Engineer: The site on this DUF2059 domain-containing protein mixes oily side chains with charged ones, so a binder must cover the former without burying the latter unpaired. The starting design is an 83-residue minibinder.

The target sequence: MLRLRTACLGLAFAFIGVNSLHADDAGRLAQAKEIIVLARTTDNMRKLFPTFLSQMKPMLMRQGADEKTAVEFSKRFAERLDKDLDKFVDLAAQVYAREFSEEDLANLIAFYKSPTGQKMVEKQPVIAQFMATVGMRWGQQVGSEVMGEYLKERAGNKSATP

The starting binder: MTVEEAFARFRQKGLLASDEAGQEILAELSPGLRMLLFLRNVREFFEEQARLVFGPNAEPFLELIEIIFDEFEEEAEEAAEEE

Modelled complex:
Amino acid sequence: MLRLRTACLGLAFAFIGVNSLHADDAGRLAQAKEIIVLARTTDNMRKLFPTFLSQMKPMLMRQGADEKTAVEFSKRFAERLDKDLDKFVDLAAQVYAREFSEEDLANLIAFYKSPTGQKMVEKQPVIAQFMATVGMRWGQQVGSEVMGEYLKERAGNKSATP
Amino acid sequence: MTVEEAFARFRQKGLLASDEAGQEILAELSPGLRMLLFLRNVREFFEEQARLVFGPNAEPFLELIEIIFDEFEEEAEEAAEEE
């Protein structure tokens, strides 16, 4: 009698605890999935796939594939990537649910439903492309400046003071 | 030579399969182990490209790449054991 009641209470407590954690996580996960849909993340990813995959054939051939194998592997990989985009949504949603509170996620949903939010979604691929270009030019400039400063400091450290 | 050792040598020296040194490593491997090495080299390239393209947001792509390539590598390992 006492063992059965204790075991039942232990199971009930573990069940209640698990349900409470799953309910909170499930709610934030659902909010995160809604954000990903509203942001058109998978649609935007599909627009980038041709660029990402255009390097696959020459890369596979550098790794030892002949042209026929490289073409066939690239086709299989692209089909698998497209088939598994739902898995990507689940993985991305877990990042959102980990990094944002329920209140944050609600605010993001409201933003992405707004006219400005939808315009931002529409413009994001163009903005991202320009930002990548700006970042590459800035990184080259900083890299050149840092190298020049490093070489100047190294020469100064080995040389006499002025 | 194990596939892990071959992979480590490719990474450490930045080798490609088309390099003479890369060809020498491939010659030491069975066809099944060459396929496993190929898959690991391709996986690393995709992971590096995902980090470059998506930066801090790369994690979901890296996990998807892991899922896909774990299945490819398991298939190739089973085929290699049947050699």

Analyst: Every structure and outcome here is a prediction from a modeled interface, not a measurement. Each candidate makes substitutions in the template, the best binder so far.

Engineer: What comes of leucine 16 to arginine, alanine 17 to isoleucine, phenylalanine 72 to leucine and glutamate 75 to tryptophan?

Analyst: The first two sit in a loop and the others in helix 4, with unknown contacts because the starting binder cannot be placed reliably. The result is a predicted loss, with no dependable pose to explain it.

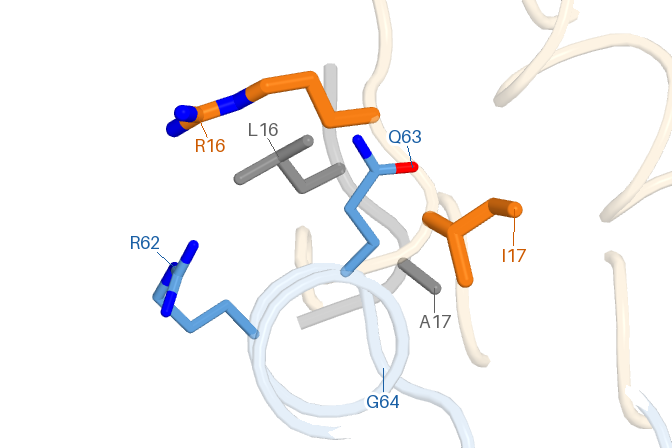
Leucine 16 to arginine and alanine 17 to isoleucine, old side chains gray and new orange, with target Arg62, Gln63 and Gly64 in blue. These views use one predicted model apiece and draw its polar contacts as dashes; the text follows the consensus of the predictions, so the two can differ.

Engineer: And phenylalanine 38 to leucine?

Analyst: This helix 3 residue's partners are also unknown. The prediction is essentially unchanged and the pose still uncertain, so the template stays.

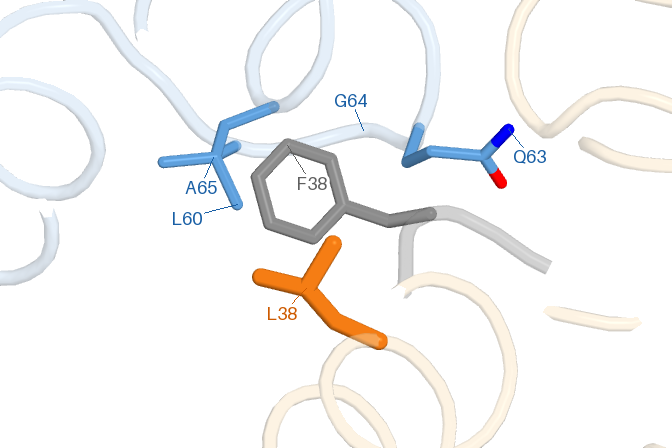
Phenylalanine 38 to leucine, with target Leu60, Gln63 and Ala65.

Engineer: How about phenylalanine 45 to tryptophan with valine 53 to arginine?

Analyst: Both lie in helix 3, without established contacts. A predicted gain makes this the template. Trp45 rests against target Met59, while Arg53 finds no lasting partner. The broader ring may suit methionine's flexible, nonpolar chain, though neither substitution is tested alone.

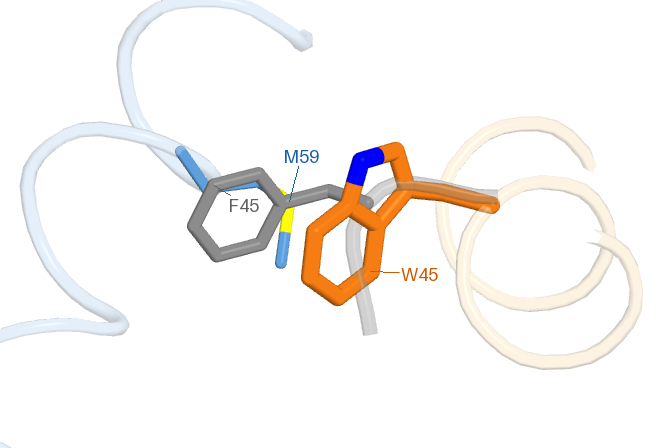
Phenylalanine 45 to tryptophan, with target Met59.

Engineer: What about phenylalanine 38 to leucine, proline 56 to glycine, isoleucine 67 to valine and aspartate 70 to leucine?

Analyst: Phe38 lies against target Leu60, Gln63, Ala65 and Phe73. In helix 4, Pro56 grazes target Arg98, Ile67 meets target Lys87, and Asp70 has no consistent contact. This candidate shows a predicted loss and no reliable pose. Smaller side chains and a more flexible backbone might loosen the fit.

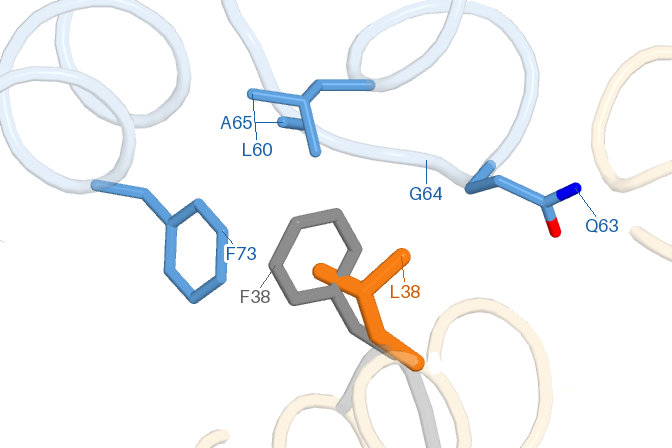
Phenylalanine 38 to leucine, overlaid on the template's pose, with target Leu60, Gln63 and Phe73.

Engineer: Asparagine 41 and phenylalanine 61, both to tryptophan?

Analyst: Asn41 in helix 3 brushes target Gln63, and Phe61 in helix 4 contacts target Phe88. The predicted loss is large, and placement becomes uncertain. One or both rings may be too bulky.

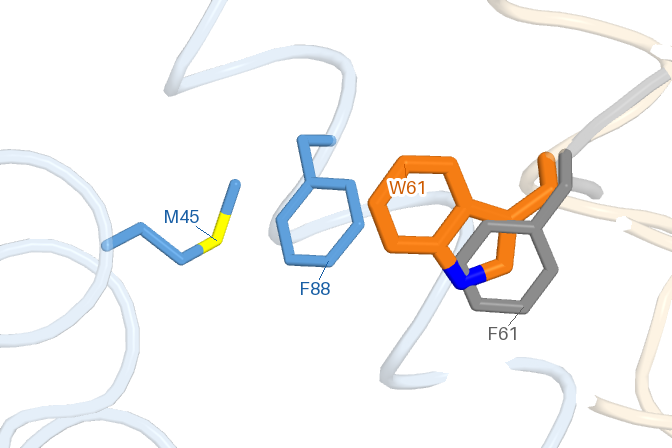
Phenylalanine 61 to tryptophan, overlaid on the template's pose, with target Met45 and Phe88.

Engineer: What follows from phenylalanine 38 to methionine, aspartate 70 to glutamine and phenylalanine 72 to leucine?

Analyst: Phe38 covers the patch around target Leu60, Asp70 is unengaged, and Phe72 nestles against target Phe73, Arg76 and Phe77. A loss is predicted, without a trustworthy pose. Both patches may prefer flat rings to aliphatic chains.

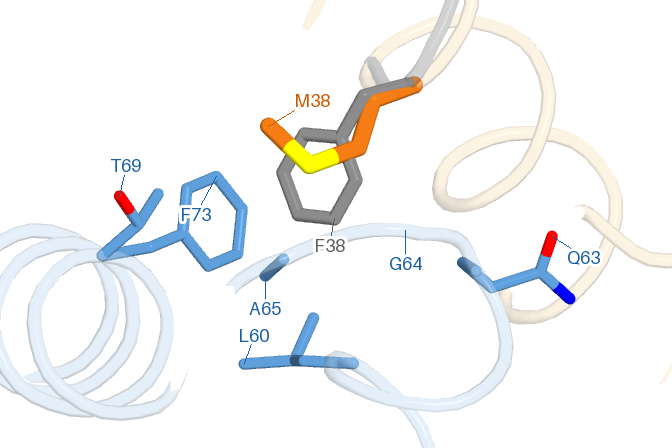
Phenylalanine 38 to methionine, overlaid on the template's pose, with target Leu60, Gln63 and Phe73.

Engineer: And leucine 16 to lysine, isoleucine 67 to valine, phenylalanine 72 to tyrosine and glutamate 75 to aspartate?

Analyst: Leu16 skims target Arg62 and Gln63, Ile67 and Phe72 sit as before, and Glu75 forms a salt bridge with target Arg76. Together they give a predicted loss and an unresolved pose. Lysine could repel Arg62, and the shorter aspartate could fall short of Arg76.

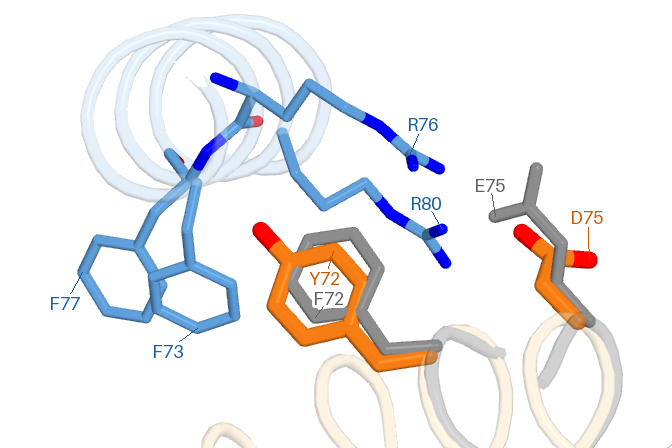
Phenylalanine 72 to tyrosine and glutamate 75 to aspartate, overlaid on the template's pose, with target Phe73, Arg76, Phe77 and Arg80.

Engineer: What about leucine 26 to alanine, asparagine 41 to leucine, tryptophan 45 to aspartate and glutamate 63 to phenylalanine?

Analyst: Leu26 in helix 2 has no regular partner. Asn41 brushes target Gln63, Trp45 covers target Met59, and Glu63 in helix 4 meets target Leu91. The predicted gain is large, and this becomes the template.

Asp45 forms a salt bridge with target Arg62, and Phe63 lies against target Phe88 and Leu91, while Ala26 and Leu41 behave like their predecessors. The binder shifts, bringing its Phe46 and Gln49 onto target Met59 and its Arg53 onto target Thr51, while its Ala17, Val42 and Pro60 give up contacts. The charge pair and added nonpolar cover plausibly help, but their effects cannot be separated.

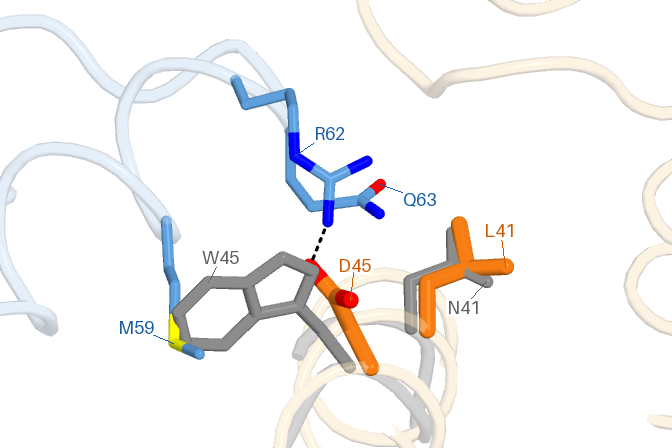
Tryptophan 45 to aspartate and asparagine 41 to leucine, the old binder overlaid on the new pose, with target Met59, Arg62 and Gln63.

Engineer: How do leucine 41 to glutamate, isoleucines 65 and 68 to leucine, and phenylalanine 72 to isoleucine fare?

Analyst: Leu41 grazes target Gln63. Along helix 4, Ile65 meets target Phe52; Ile68 meets target Phe77, Arg80, Leu81 and Asp84; and Phe72 meets target Phe73, Arg76, Phe77 and Arg80. A large predicted loss follows. In a shifted pose, Glu41 hydrogen-bonds to Gln63, but Leu65 disengages, Leu68 loses Asp84, and Ile72 only skims Arg80. Shape seems to matter as well as oiliness.

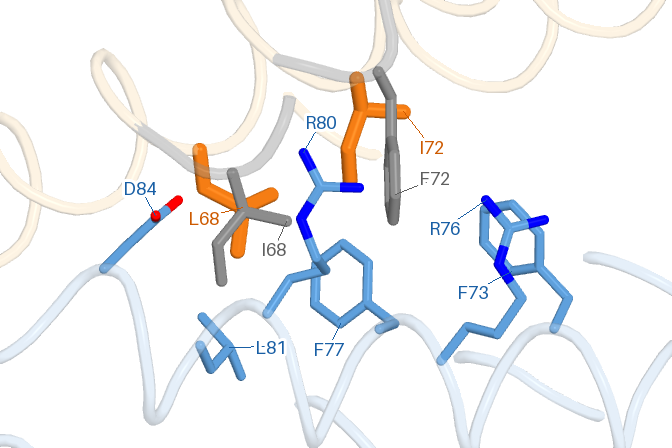
Isoleucine 68 to leucine and phenylalanine 72 to isoleucine, with target Phe73, Phe77, Arg80 and Leu81.

Engineer: Glutamate 59 to aspartate with phenylalanine 72 to lysine?

Analyst: Glu59 in helix 4 has no stable contact, whereas Phe72 sits among the target's phenylalanines and arginines. This brings a large predicted loss and no credible placement. Lysine is the likelier cause, replacing a ring with positive charge beside arginines.

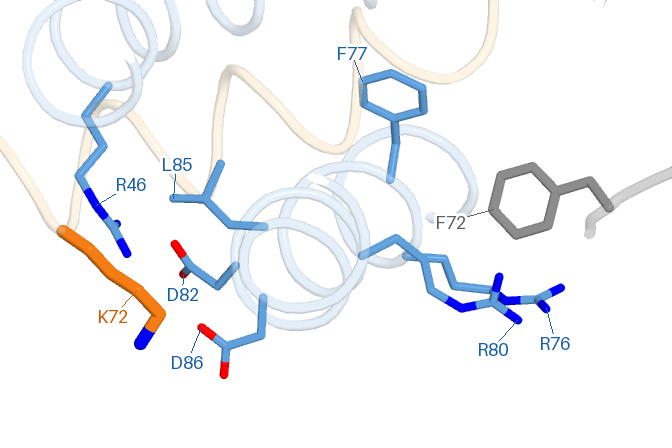
Phenylalanine 72 to lysine, overlaid on the template's pose, with target Arg76, Phe77 and Arg80.

Engineer: What of phenylalanine 61 to asparagine, leucine 64 to valine, isoleucine 65 to methionine and aspartate 70 to glutamate?

Analyst: Phe61 now touches target Leu48, Phe49 and Phe52, and Leu64 reaches target Met45, Phe49, Leu81, Asp84 and Leu85. Ile65 also meets Phe52, and Asp70 grazes target Arg3. The prediction is a large loss, with the pose in doubt. Polar asparagine and shorter valine probably leave this hydrophobic surface poorly covered.

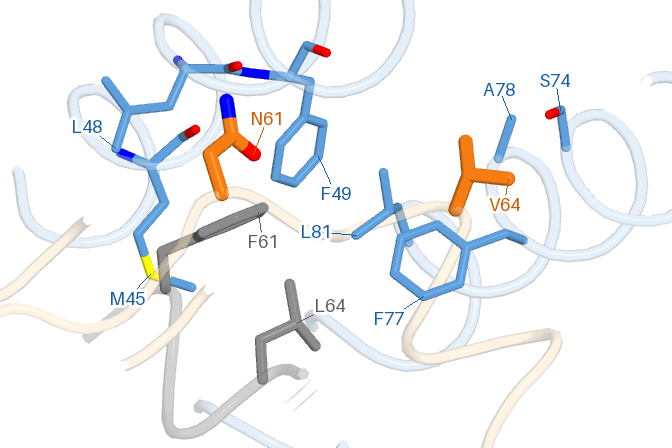
Leucine 64 to valine and phenylalanine 61 to asparagine, overlaid on the template's pose, with target Met45, Leu48, Phe49 and Leu81.

Engineer: And leucine 16 to tryptophan, phenylalanines 46 and 61 to tyrosine, and glutamate 74 to lysine?

Analyst: Leu16 lightly touches target Arg62 and Gln63, as Glu74 does target Arg3. Phe46 in helix 3 sits among target Phe52, Met56, Met59 and Phe77, and Phe61 has similarly oily neighbors. A large loss is predicted, and no reliable pose emerges. Burying tyrosine hydroxyls without hydrogen-bond partners may contribute.

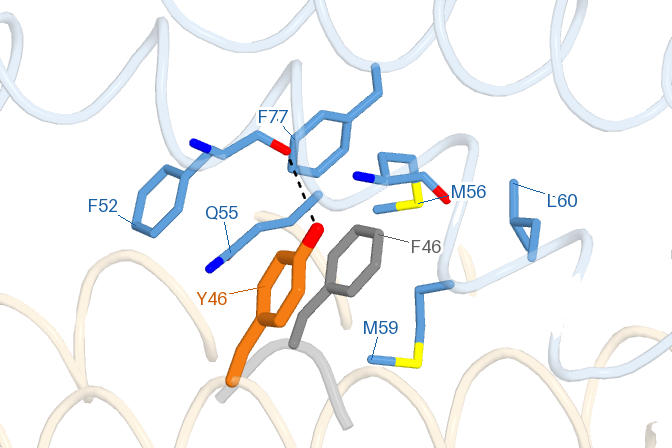
Phenylalanine 46 to tyrosine, with target Phe52, Met56, Met59 and Phe77.

Engineer: What does leucine 16 to glutamate do?

Analyst: Leu16 makes only glancing contact with target Arg62 and Gln63. The substitution earns a predicted gain and enters the template. Glu16 lies along Arg62 and forms a salt bridge, which binder Asp45 gives up. Binder Ser18 adds a backbone hydrogen bond to Arg62, and binder Phe38 and Leu41 gain packing, although Phe61 loses target Leu48. The acid probably helps anchor the loop.

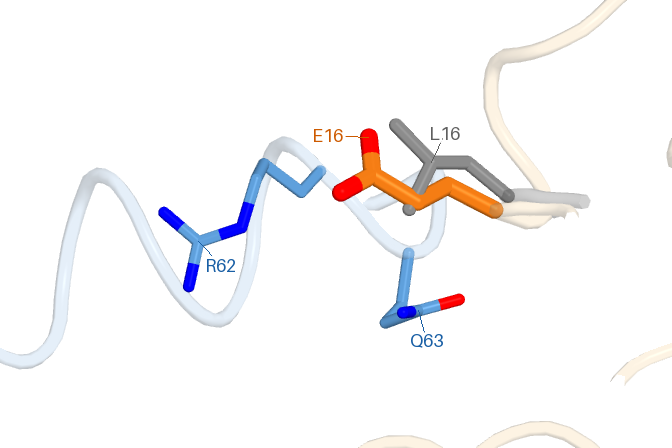
Leucine 16 to glutamate, with target Arg62 and Gln63.

Engineer: How about glutamine 12 to glutamate, lysine 13 to arginine and glutamate 44 to valine?

Analyst: The first two are in helix 1 and the third in helix 3, none in sustained contact with the target. There is a predicted gain, and the template takes all three. The new residues are equally unengaged. Elsewhere, binder Gln49 reaches target Phe52, and binder Arg40 approaches the like-charged target Arg3. These contacts do not clearly explain the result.

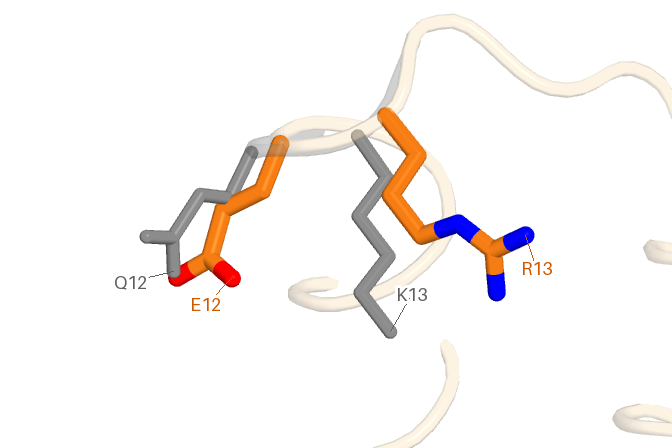
Glutamine 12 to glutamate and lysine 13 to arginine, with no target residue near enough to draw.

Engineer: Methionine 35 to alanine, glutamine 49 to alanine and alanine 79 to glutamate?

Analyst: Only Gln49, in helix 3, steadily engages the target, touching its Phe52 and Met59 and hydrogen-bonding to its Gln55. Predicted binding holds about level, so the template stays. Ala49 keeps only Met59, while binder Glu16 picks up target Gln63. The hydrogen bond appears dispensable, or its removal is offset.

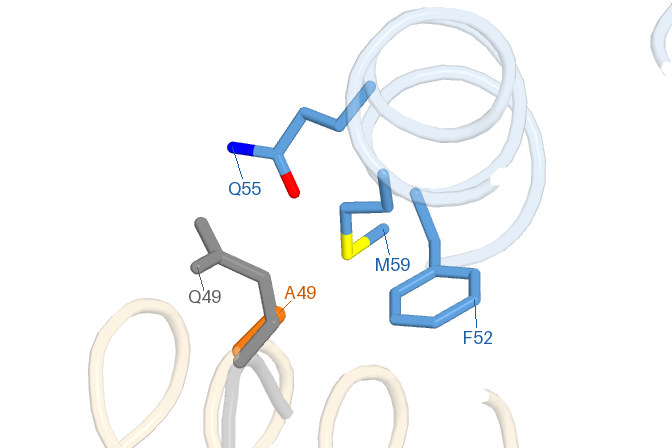
Glutamine 49 to alanine, with target Phe52, Gln55 and Met59.

Engineer: And phenylalanine 46 to serine, isoleucine 68 to methionine and aspartate 70 to tyrosine?

Analyst: Phe46 is now surrounded by target Phe52, Met56, Met59, Leu60, Phe73 and Phe77. Ile68 keeps its earlier partners, and Asp70 skims target Arg3, Leu4 and Thr6. The candidate suffers a large predicted loss and cannot be placed with confidence. Small, polar serine would likely leave the pocket empty, though the other substitutions may contribute.

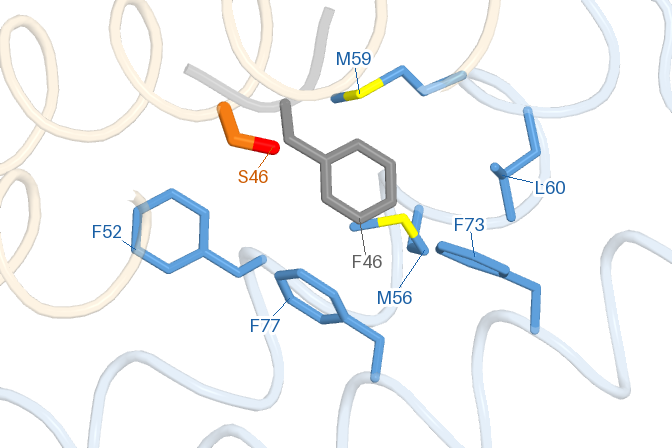
Phenylalanine 46 to serine, with target Phe52, Met56, Met59, Leu60, Phe73 and Phe77.

Engineer: Which design comes out best?

Analyst: The current template, a large predicted gain over the start, with a confidently modeled interface. It carries Glu12, Arg13, Glu16, Ala26, Leu41, Val44, Asp45, Arg53 and Phe63.

Its sequence: MTVEEAFARFRERGLEASDEAGQEIAAELSPGLRMLLFLRLVRVDFEEQARLRFGPNAEPFLFLIEIIFDEFEEEAEEAAEEE

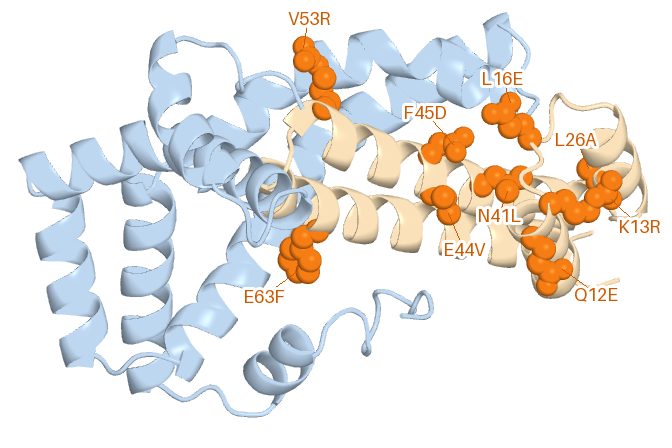
The whole final complex, target pale blue and binder pale orange, with side chains that differ from the start as orange spheres.

Engineer: So what does this target want from a binder?

Analyst: The predictions favor a closely fitted hydrophobic face on binder helices 3 and 4: phenylalanine at 38, 46, 61, 63 and 72, leucine at 64, and isoleucine at 67 and 68. Around it, they favor acids facing the target's basic residues. Glu16, paired with target Arg62, is the only predicted gain traced to a single substitution. Binder Glu71 pairs with target Arg80 and Lys87, Glu75 with target Arg76 and Arg80, and Glu73 and Glu77 with target Arg3, while Asp45 hydrogen-bonds to target Gln63.

They argue against shrinking or reshaping that face, adding polar groups at 46 or 61, and placing positive charge at 16 or 72. Those cautions come from combined substitutions, so each is an inference.